Designing an antibody Fv against a Mesorhizobium plasmid stabilization protein

The target is a plasmid stabilization protein from an unclassified Mesorhizobium: MKTIILSVSAARDLDNLPADIREQVSEGLIAYAVTGSGDVKRLSGRDGYRLRIGRYRVIFDEDRATILAIYIGKRETTTYSRP

The starting Fv, numbered sequentially along its heavy (H:) and light (L:) chains, is: VH: EVQLVQSGAEVKKPGSSVKVSCKASGGTFRLYAISWVRQAPGQGLEWMGGIIPLLDTANYAQKFQGRVTITADESTSTAYMELSSLRSEDTAVYYCARGDGPLGKGIISWGQGTLVTVSS VL: NFMLTQPHSVSESPGKTVTISCTRSSGSITDGYVYWYQQRPGSAPTTVIYRDDERPSGVPDRFSGSIDSSSNSASLTISGLKTEDEADYYCQSDDSIERILVFGGGTKLTVL

Co-folded model of the target and the binder:
Amino acid sequence: MKTIILSVSAARDLDNLPADIREQVSEGLIAYAVTGSGDVKRLSGRDGYRLRIGRYRVIFDEDRATILAIYIGKRETTTYSRP
Amino acid sequence: EVQLVQSGAEVKKPGSSVKVSCKASGGTFRLYAISWVRQAPGQGLEWMGGIIPLLDTANYAQKFQGRVTITADESTSTAYMELSSLRSEDTAVYYCARGDGPLGKGIISWGQGTLVTVSS
Amino acid sequence: NFMLTQPHSVSESPGKTVTISCTRSSGSITDGYVYWYQQRPGSAPTTVIYRDDERPSGVPDRFSGSIDSSSNSASLTISGLKTEDEADYYCQSDDSIERILVFGGGTKLTVL
Repeated sequence: MKTIILSVSAARDLDNLPADIREQVSEGLIAYAVTGSGDVKRLSGRDGYRLRIGRYRVIFDEDRATILAIYIGKRETTTYSRP
Repeated sequence: EVQLVQSGAEVKKPGSSVKVSCKASGGTFRLYAISWVRQAPGQGLEWMGGIIPLLDTANYAQKFQGRVTITADESTSTAYMELSSLRSEDTAVYYCARGDGPLGKGIISWGQGTLVTVSS
Repeated sequence: NFMLTQPHSVSESPGKTVTISCTRSSGSITDGYVYWYQQRPGSAPTTVIYRDDERPSGVPDRFSGSIDSSSNSASLTISGLKTEDEADYYCQSDDSIERILVFGGGTKLTVL
């Protein structure tokens, strides 16, 4: 089971989601942190990973103890282009 | 292509400080941890500390706690390592290194190294 | 707080296979990722293995990394040894909780 840390940007992204979507994304992140299972791909052309939760993606990095959420967004291309 | 270019060699007196810069190019600066690793003549690699720009945090090896400060300036894509109260044992090559992602669990690429010589 | 122990030196003939070990002193080798670095004399290190067993672009496939939980160790294996492989090799792992990196003492590989 890994600890979830939100970057400032990811925390803001999460807060800006509709309440039901925010709960869905949070549950998907927690499930990944607990089980290691999820719809995960390594990012093309940059370091890090994407976890898909419905129509939303969490851009993240991880080590053996931690998941660091970097960005959360609906469209993979738009989310990946953020600094 | 990621490049790390470090400031030039320095000769210092015992008791002084040195500040080494590390300019990163390629990729988005805040998405990497930056580590500092030194190597004394004929010795192995020794991790000194690193910075995680996304979390605005720096972590240090216990041996260097209190003497080393690692900072980053995102606007110039430059990291810095300052080592104070220098002794002759601090004579080494100092490397900056780009971490494997923002958490910096390992190192992807290395700067060219900066020789710091501490002598009286 | 753990250490990584490597043999001080290893040697082997061209064309043969060598394995360099990296043993973790406390906790599990699987509590962190393992990286391997090659350093030729007078040069900066280069990364030859990421995250236990992945190779960077440009590193020959004769370089491989592995983890052995039962011996609490990681290994770098170099097959088809070439004289150009003569270098110092370092393993490194992370303490993901304390967010520190720990290096092994290094291994001098001689190709005879």

Every structure and outcome here is computed, so each gain or loss reflects a prediction and not a measurement.

Problem. What does the replacement L:Tyr33Glu in CDR-L1 do to the starting design?

Solution. It brings a predicted loss, and the starting design remains the template. The tyrosine ring lies against target Asp63 and Arg64, whereas glutamate only grazes target Tyr49. The salt bridge to target Arg64 also passes from L:Asp52 to L:Asp31. Losing the ring and placing an acid near target Asp63 may both contribute.

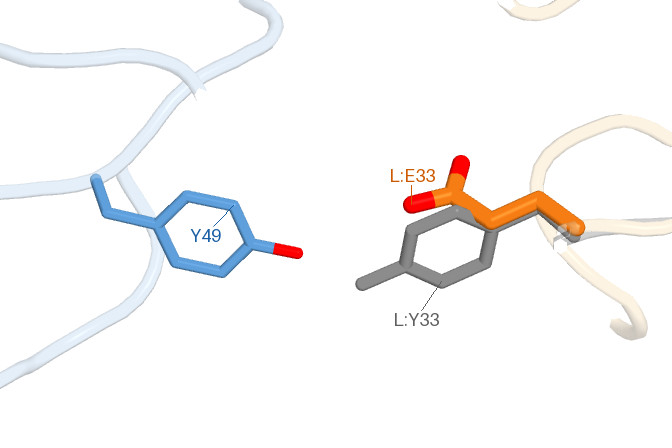
L:Tyr33Glu near target Tyr49, with the old binder laid onto the new pose, the old side chain gray, the new one orange and target residues blue. Throughout, dashed lines are the polar contacts of just the one model drawn; the text counts only contacts that most of the models share.

Problem. H:Lys105Arg exchanges one basic side chain for another in CDR-H3. How does the design fare?

Solution. The predicted loss is large. Lysine forms a salt bridge with target Asp61, hydrogen bonds to the backbone of target Glu62 and rests against target Glu62 and Asp63. With arginine, the Fv cannot be placed reliably. Positive charge alone seems insufficient, perhaps because the broad guanidinium group cannot fit where lysine's compact tip does.

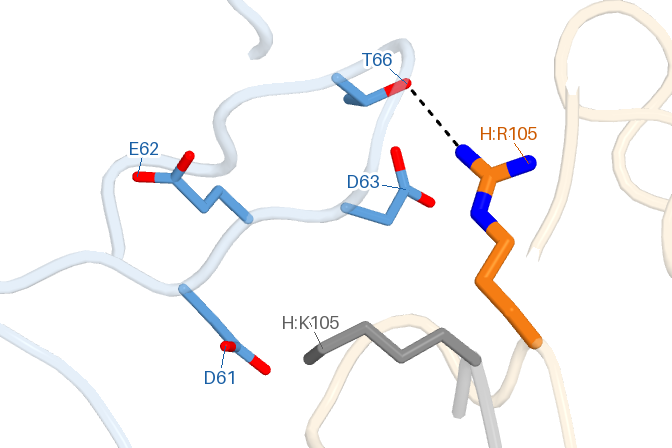
H:Lys105Arg with target Asp61, Glu62, Asp63 and Thr66.

Problem. What follows from H:Thr28Ile/L:Asp52Glu, in CDR-H1 and CDR-L2?

Solution. A predicted gain makes this design the template. H:Thr28 sits against target Pro83, while isoleucine here only brushes target Arg46 and Arg82. L:Glu52 keeps the salt bridge to target Arg64, and L:Ser96 gains contact with that arginine. The longer acid may position it better, but neither replacement is tested alone, so neither can take the credit.

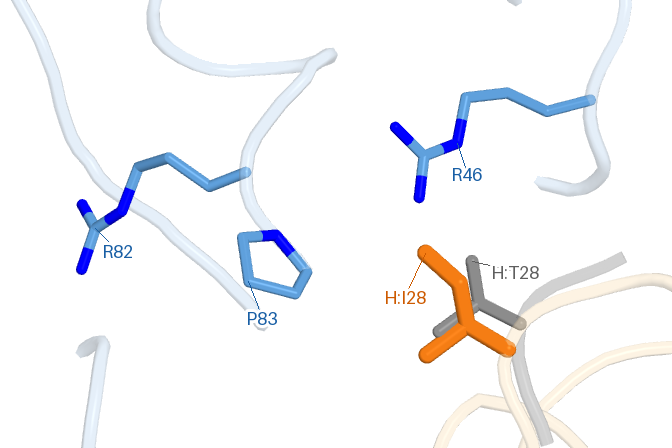
H:Thr28Ile with target Arg46, Arg82 and Pro83.

Problem. How does H:Lys105His/L:Glu52Gln, in CDR-H3 and CDR-L2, compare with the template?

Solution. It shows a large predicted loss. The template's salt bridges to target Asp61 and Arg64 rely on these two side chains, and no dependable complex emerges without them. Histidine is shorter than lysine and mostly neutral, and glutamine is uncharged, so both bridges are probably forfeited. Their separate costs are unknown.

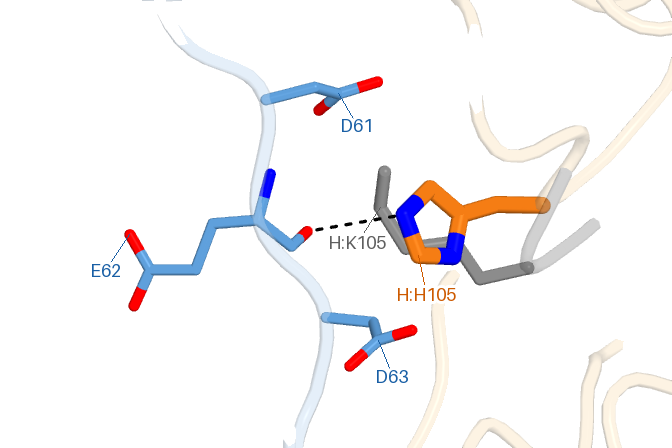
H:Lys105His with target Asp61, Glu62 and Asp63.

Problem. L:Asp31Val trades an acid for a branched hydrophobic residue in CDR-L1. What is the effect?

Solution. A large loss is predicted. Aspartate and valine each make only glancing contact with target Arg64, so the contacts do not explain the result.

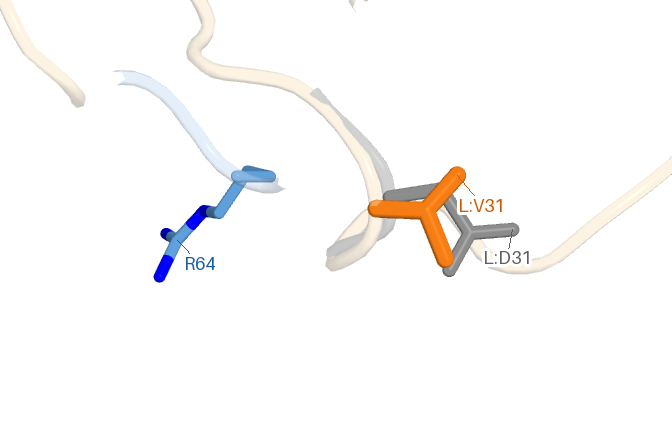
L:Asp31Val beside target Arg64.

Problem. What happens when CDR-H3 receives H:Gly101Tyr/H:Leu103Val?

Solution. The pair produces a large predicted loss. In the template, glycine just skims target Asp47 and Asp61. Leucine hydrogen bonds through its backbone to target Asp61 and nestles among target Asp61, Glu62, Asp63, Thr66 and Leu68. The new design has no trustworthy placement. Tyrosine may crowd the loop and valine may fall short, but this design cannot separate the two effects.

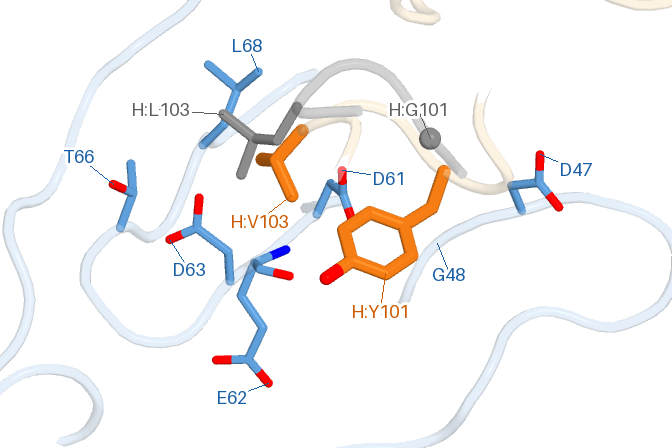
H:Gly101Tyr/H:Leu103Val laid onto the earlier design's pose, with target Asp47, Gly48, Asp61, Glu62, Asp63, Thr66 and Leu68.

Problem. How does the single CDR-H3 replacement H:Leu103Tyr perform?

Solution. It gives a large predicted loss, with the Fv's position left uncertain. Leucine fits closely against the target stretch from Asp61 to Leu68, and a longer, rigid ring with a polar tip is probably the wrong shape for that space.

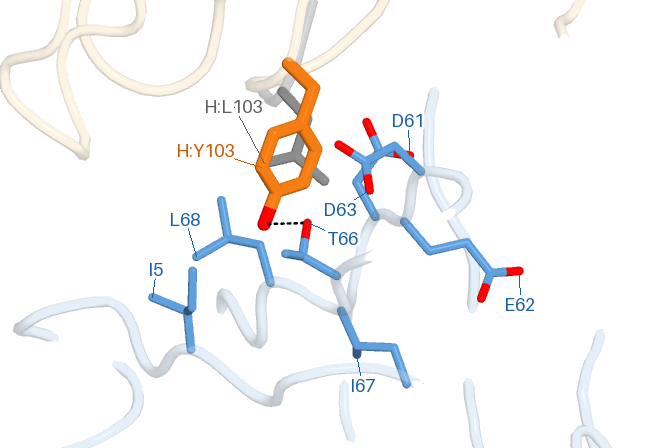
H:Leu103Tyr with target Ile5, Asp61, Glu62, Asp63, Thr66, Ile67 and Leu68.

Problem. What does H:Gly101Leu do in the same loop?

Solution. The outcome is a large predicted loss. Glycine lies at the edge of contact with target Asp47 and Asp61, and with leucine no reliable arrangement is found. A bulky hydrophobic group may suit these acidic neighbours poorly, or the loop may need glycine's backbone freedom.

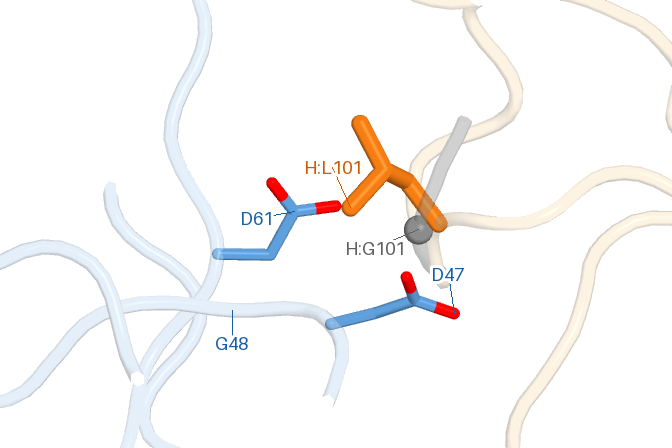
H:Gly101Leu with target Asp47, Gly48 and Asp61.

Problem. H:Pro102Ala removes the proline ring from CDR-H3. How does the design respond?

Solution. It earns a predicted gain and becomes the template, carrying H:Thr28Ile/L:Asp52Glu with it. Proline leans on target Asp61, Leu68 and Ile70. Alanine instead makes a backbone hydrogen bond to target Asp61, and neighbouring H:Gly101 gains one to target Asp47. Unlike proline, alanine has a backbone NH to donate and lets the loop adjust, so the new bonds plausibly outweigh the lost packing.

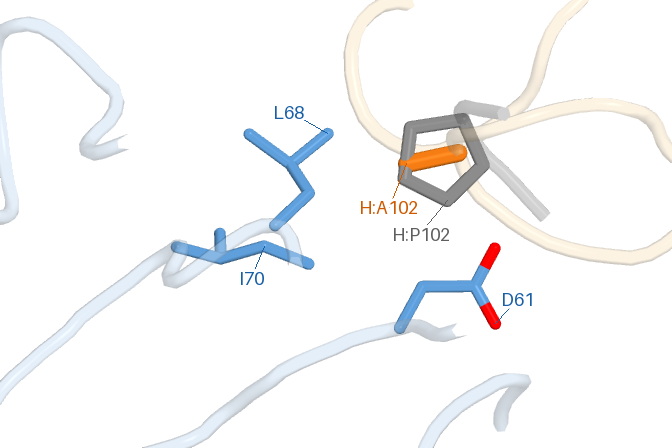
H:Pro102Ala with target Asp61, Leu68 and Ile70.

Problem. On this template, what is the effect of H:Leu103Val alone?

Solution. A large predicted loss results. Valine retains the backbone hydrogen bond to target Asp61 and still meets target Asp63 and Leu68, but gives up leucine's packing against target Asp61, Glu62 and Thr66. The hydrogen bonds from H:Gly101 to target Asp47 and from H:Arg30 to target Pro83 also disappear, although H:Leu31 now touches that proline. Taken with the tyrosine design, this suggests that the site needs leucine's particular length and shape.

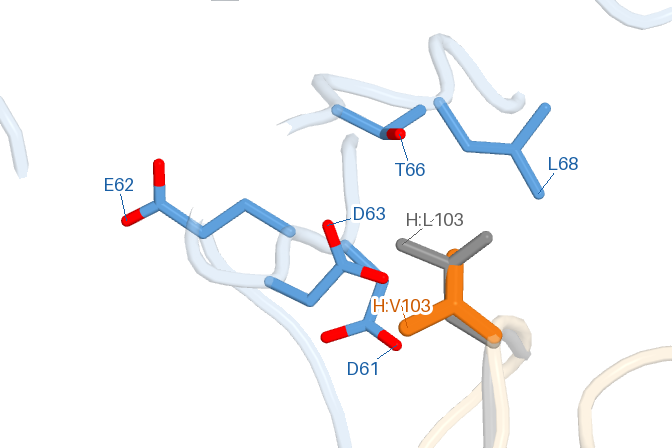
H:Leu103Val with target Asp61, Glu62, Asp63, Thr66 and Leu68.

Problem. Where does L:Glu52Thr in CDR-L2 leave the design?

Solution. It leaves it with a predicted loss. Glutamate pairs with target Arg64, whereas the short, neutral threonine holds no lasting contact with the target. Elsewhere, L:Arg51 gains a hydrogen bond to target Tyr49, and H:Ile28 loses the contact it makes with target Pro83 in this template. The missing salt bridge is the likeliest cause.

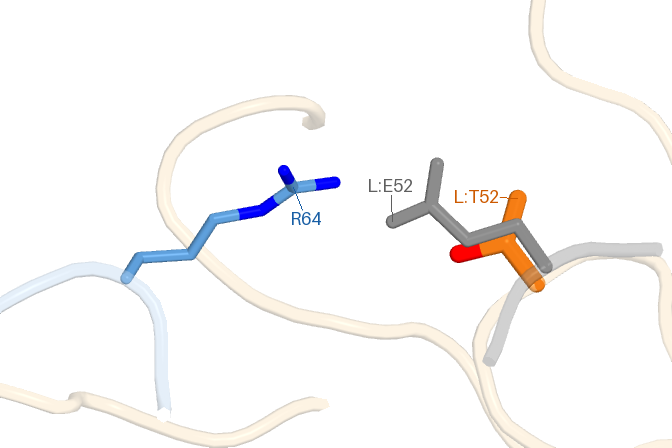
L:Glu52Thr beside target Arg64.

Problem. What comes of L:Tyr33Arg/L:Glu52Tyr, spanning CDR-L1 and CDR-L2?

Solution. Together they yield a predicted loss. L:Arg33 trades the ring's contacts with target Asp63 and Arg64 for hydrogen bonds to target Tyr49 and the backbone of target Glu62. L:Tyr52 finds no stable partner, and L:Asp31 takes over the bridge to target Arg64. Meanwhile, H:Lys105 shifts its salt bridge from target Asp61 to Asp63 and loses its bond to target Glu62. The new polar contacts apparently fail to repay the old ones, though the cost cannot be assigned to one replacement.

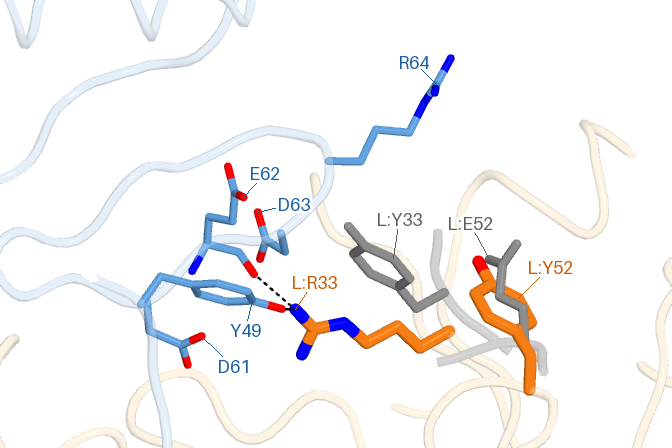
L:Tyr33Arg/L:Glu52Tyr with target Tyr49, Asp61, Glu62, Asp63 and Arg64.

Problem. How does L:Asp31Arg/L:Tyr33Glu, within CDR-L1, turn out?

Solution. The prediction is a loss. L:Arg31, like the aspartate before it, scarcely reaches target Arg64. L:Glu33 stays against that arginine but lacks tyrosine's contact with target Asp63. This agrees with the result for L:Tyr33Glu alone, although the charge reversal at L:31 may contribute too.

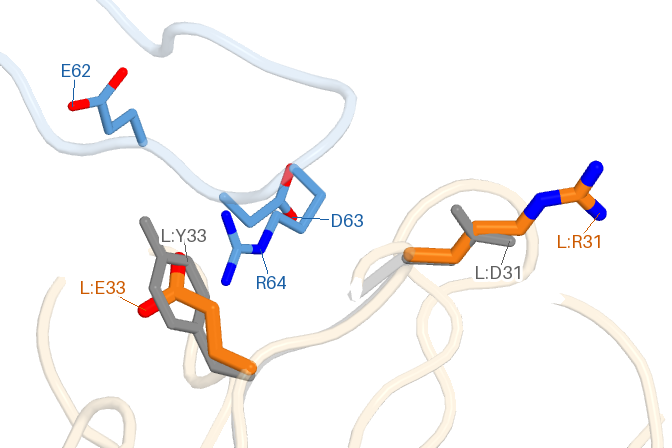
L:Asp31Arg/L:Tyr33Glu with target Glu62, Asp63 and Arg64.

Problem. H:Lys105Tyr puts an aromatic ring into CDR-H3. What is the result?

Solution. The design suffers a large predicted loss, and its complex is too uncertain to interpret. Tyrosine cannot reproduce lysine's salt bridge with target Asp61. Since arginine also fares badly here, the site appears to require both a positive charge and a slender side chain.

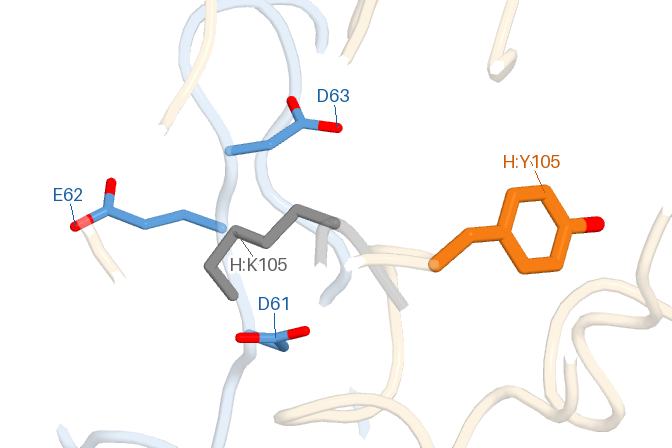
H:Lys105Tyr laid onto the earlier design's pose, with target Asp61, Glu62 and Asp63.

Problem. What does a small polar side chain do in CDR-H3, as in H:Gly101Asn?

Solution. It leads to a predicted loss. Glycine offers a backbone hydrogen bond to target Asp47. Asparagine bonds to that residue's backbone and side chain and presses against both it and target Asp61. However, H:Arg98 loses its salt bridge to target Asp47, and CDR-H1 exchanges contacts with target Pro83 for others with target Arg46, Ile70 and Arg82. The added side chain seems to win local contacts at its neighbours' expense.

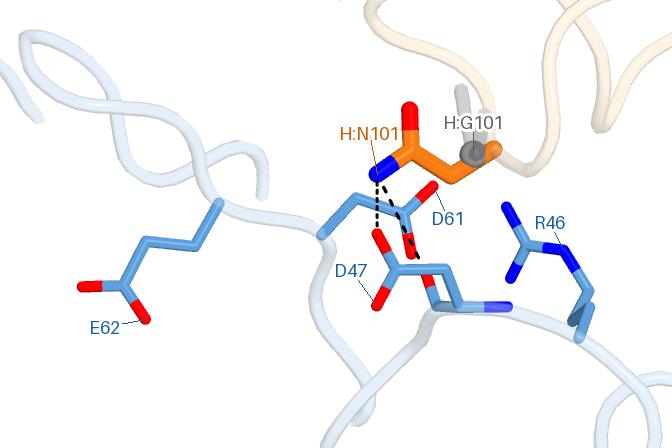
H:Gly101Asn with target Arg46, Asp47, Asp61 and Glu62.

The best design overall carries H:Thr28Ile/H:Pro102Ala/L:Asp52Glu and shows a large predicted gain over the start: VH: EVQLVQSGAEVKKPGSSVKVSCKASGGIFRLYAISWVRQAPGQGLEWMGGIIPLLDTANYAQKFQGRVTITADESTSTAYMELSSLRSEDTAVYYCARGDGALGKGIISWGQGTLVTVSS VL: NFMLTQPHSVSESPGKTVTISCTRSSGSITDGYVYWYQQRPGSAPTTVIYREDERPSGVPDRFSGSIDSSSNSASLTISGLKTEDEADYYCQSDDSIERILVFGGGTKLTVL

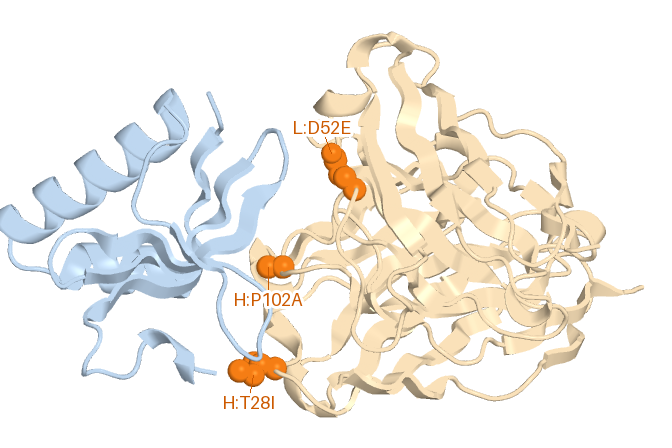
The whole final complex, with the target pale blue, the binder pale orange and the side chains of H:Thr28Ile/H:Pro102Ala/L:Asp52Glu as orange spheres.

The predictions favor a binder whose CDR-H3 fits closely along the target stretch from Asp61 to Leu68. Glycine at H:101 and alanine at H:102 offer backbone hydrogen bonds to target Asp47 and Asp61. Leucine at H:103 supplies a hydrophobic side chain that reaches target Thr66 and Leu68, and lysine at H:105 supplies a slim cation for target Asp61.

In the light chain, they favor surrounding target Arg64 with a tyrosine ring at L:33 and an acid at L:52, while keeping aspartate at L:31 for reasons the contacts leave unclear. Isoleucine at H:28, beside target Pro83, and the choice of glutamate over aspartate at L:52 are supported only as a pair.

The predictions disfavor adding a side chain at H:101, using valine or tyrosine at H:103, replacing H:Lys105 even with arginine, putting a charge at L:33 and removing the acid at L:52. They also caution against new hydrogen bonds that come at the price of established salt bridges.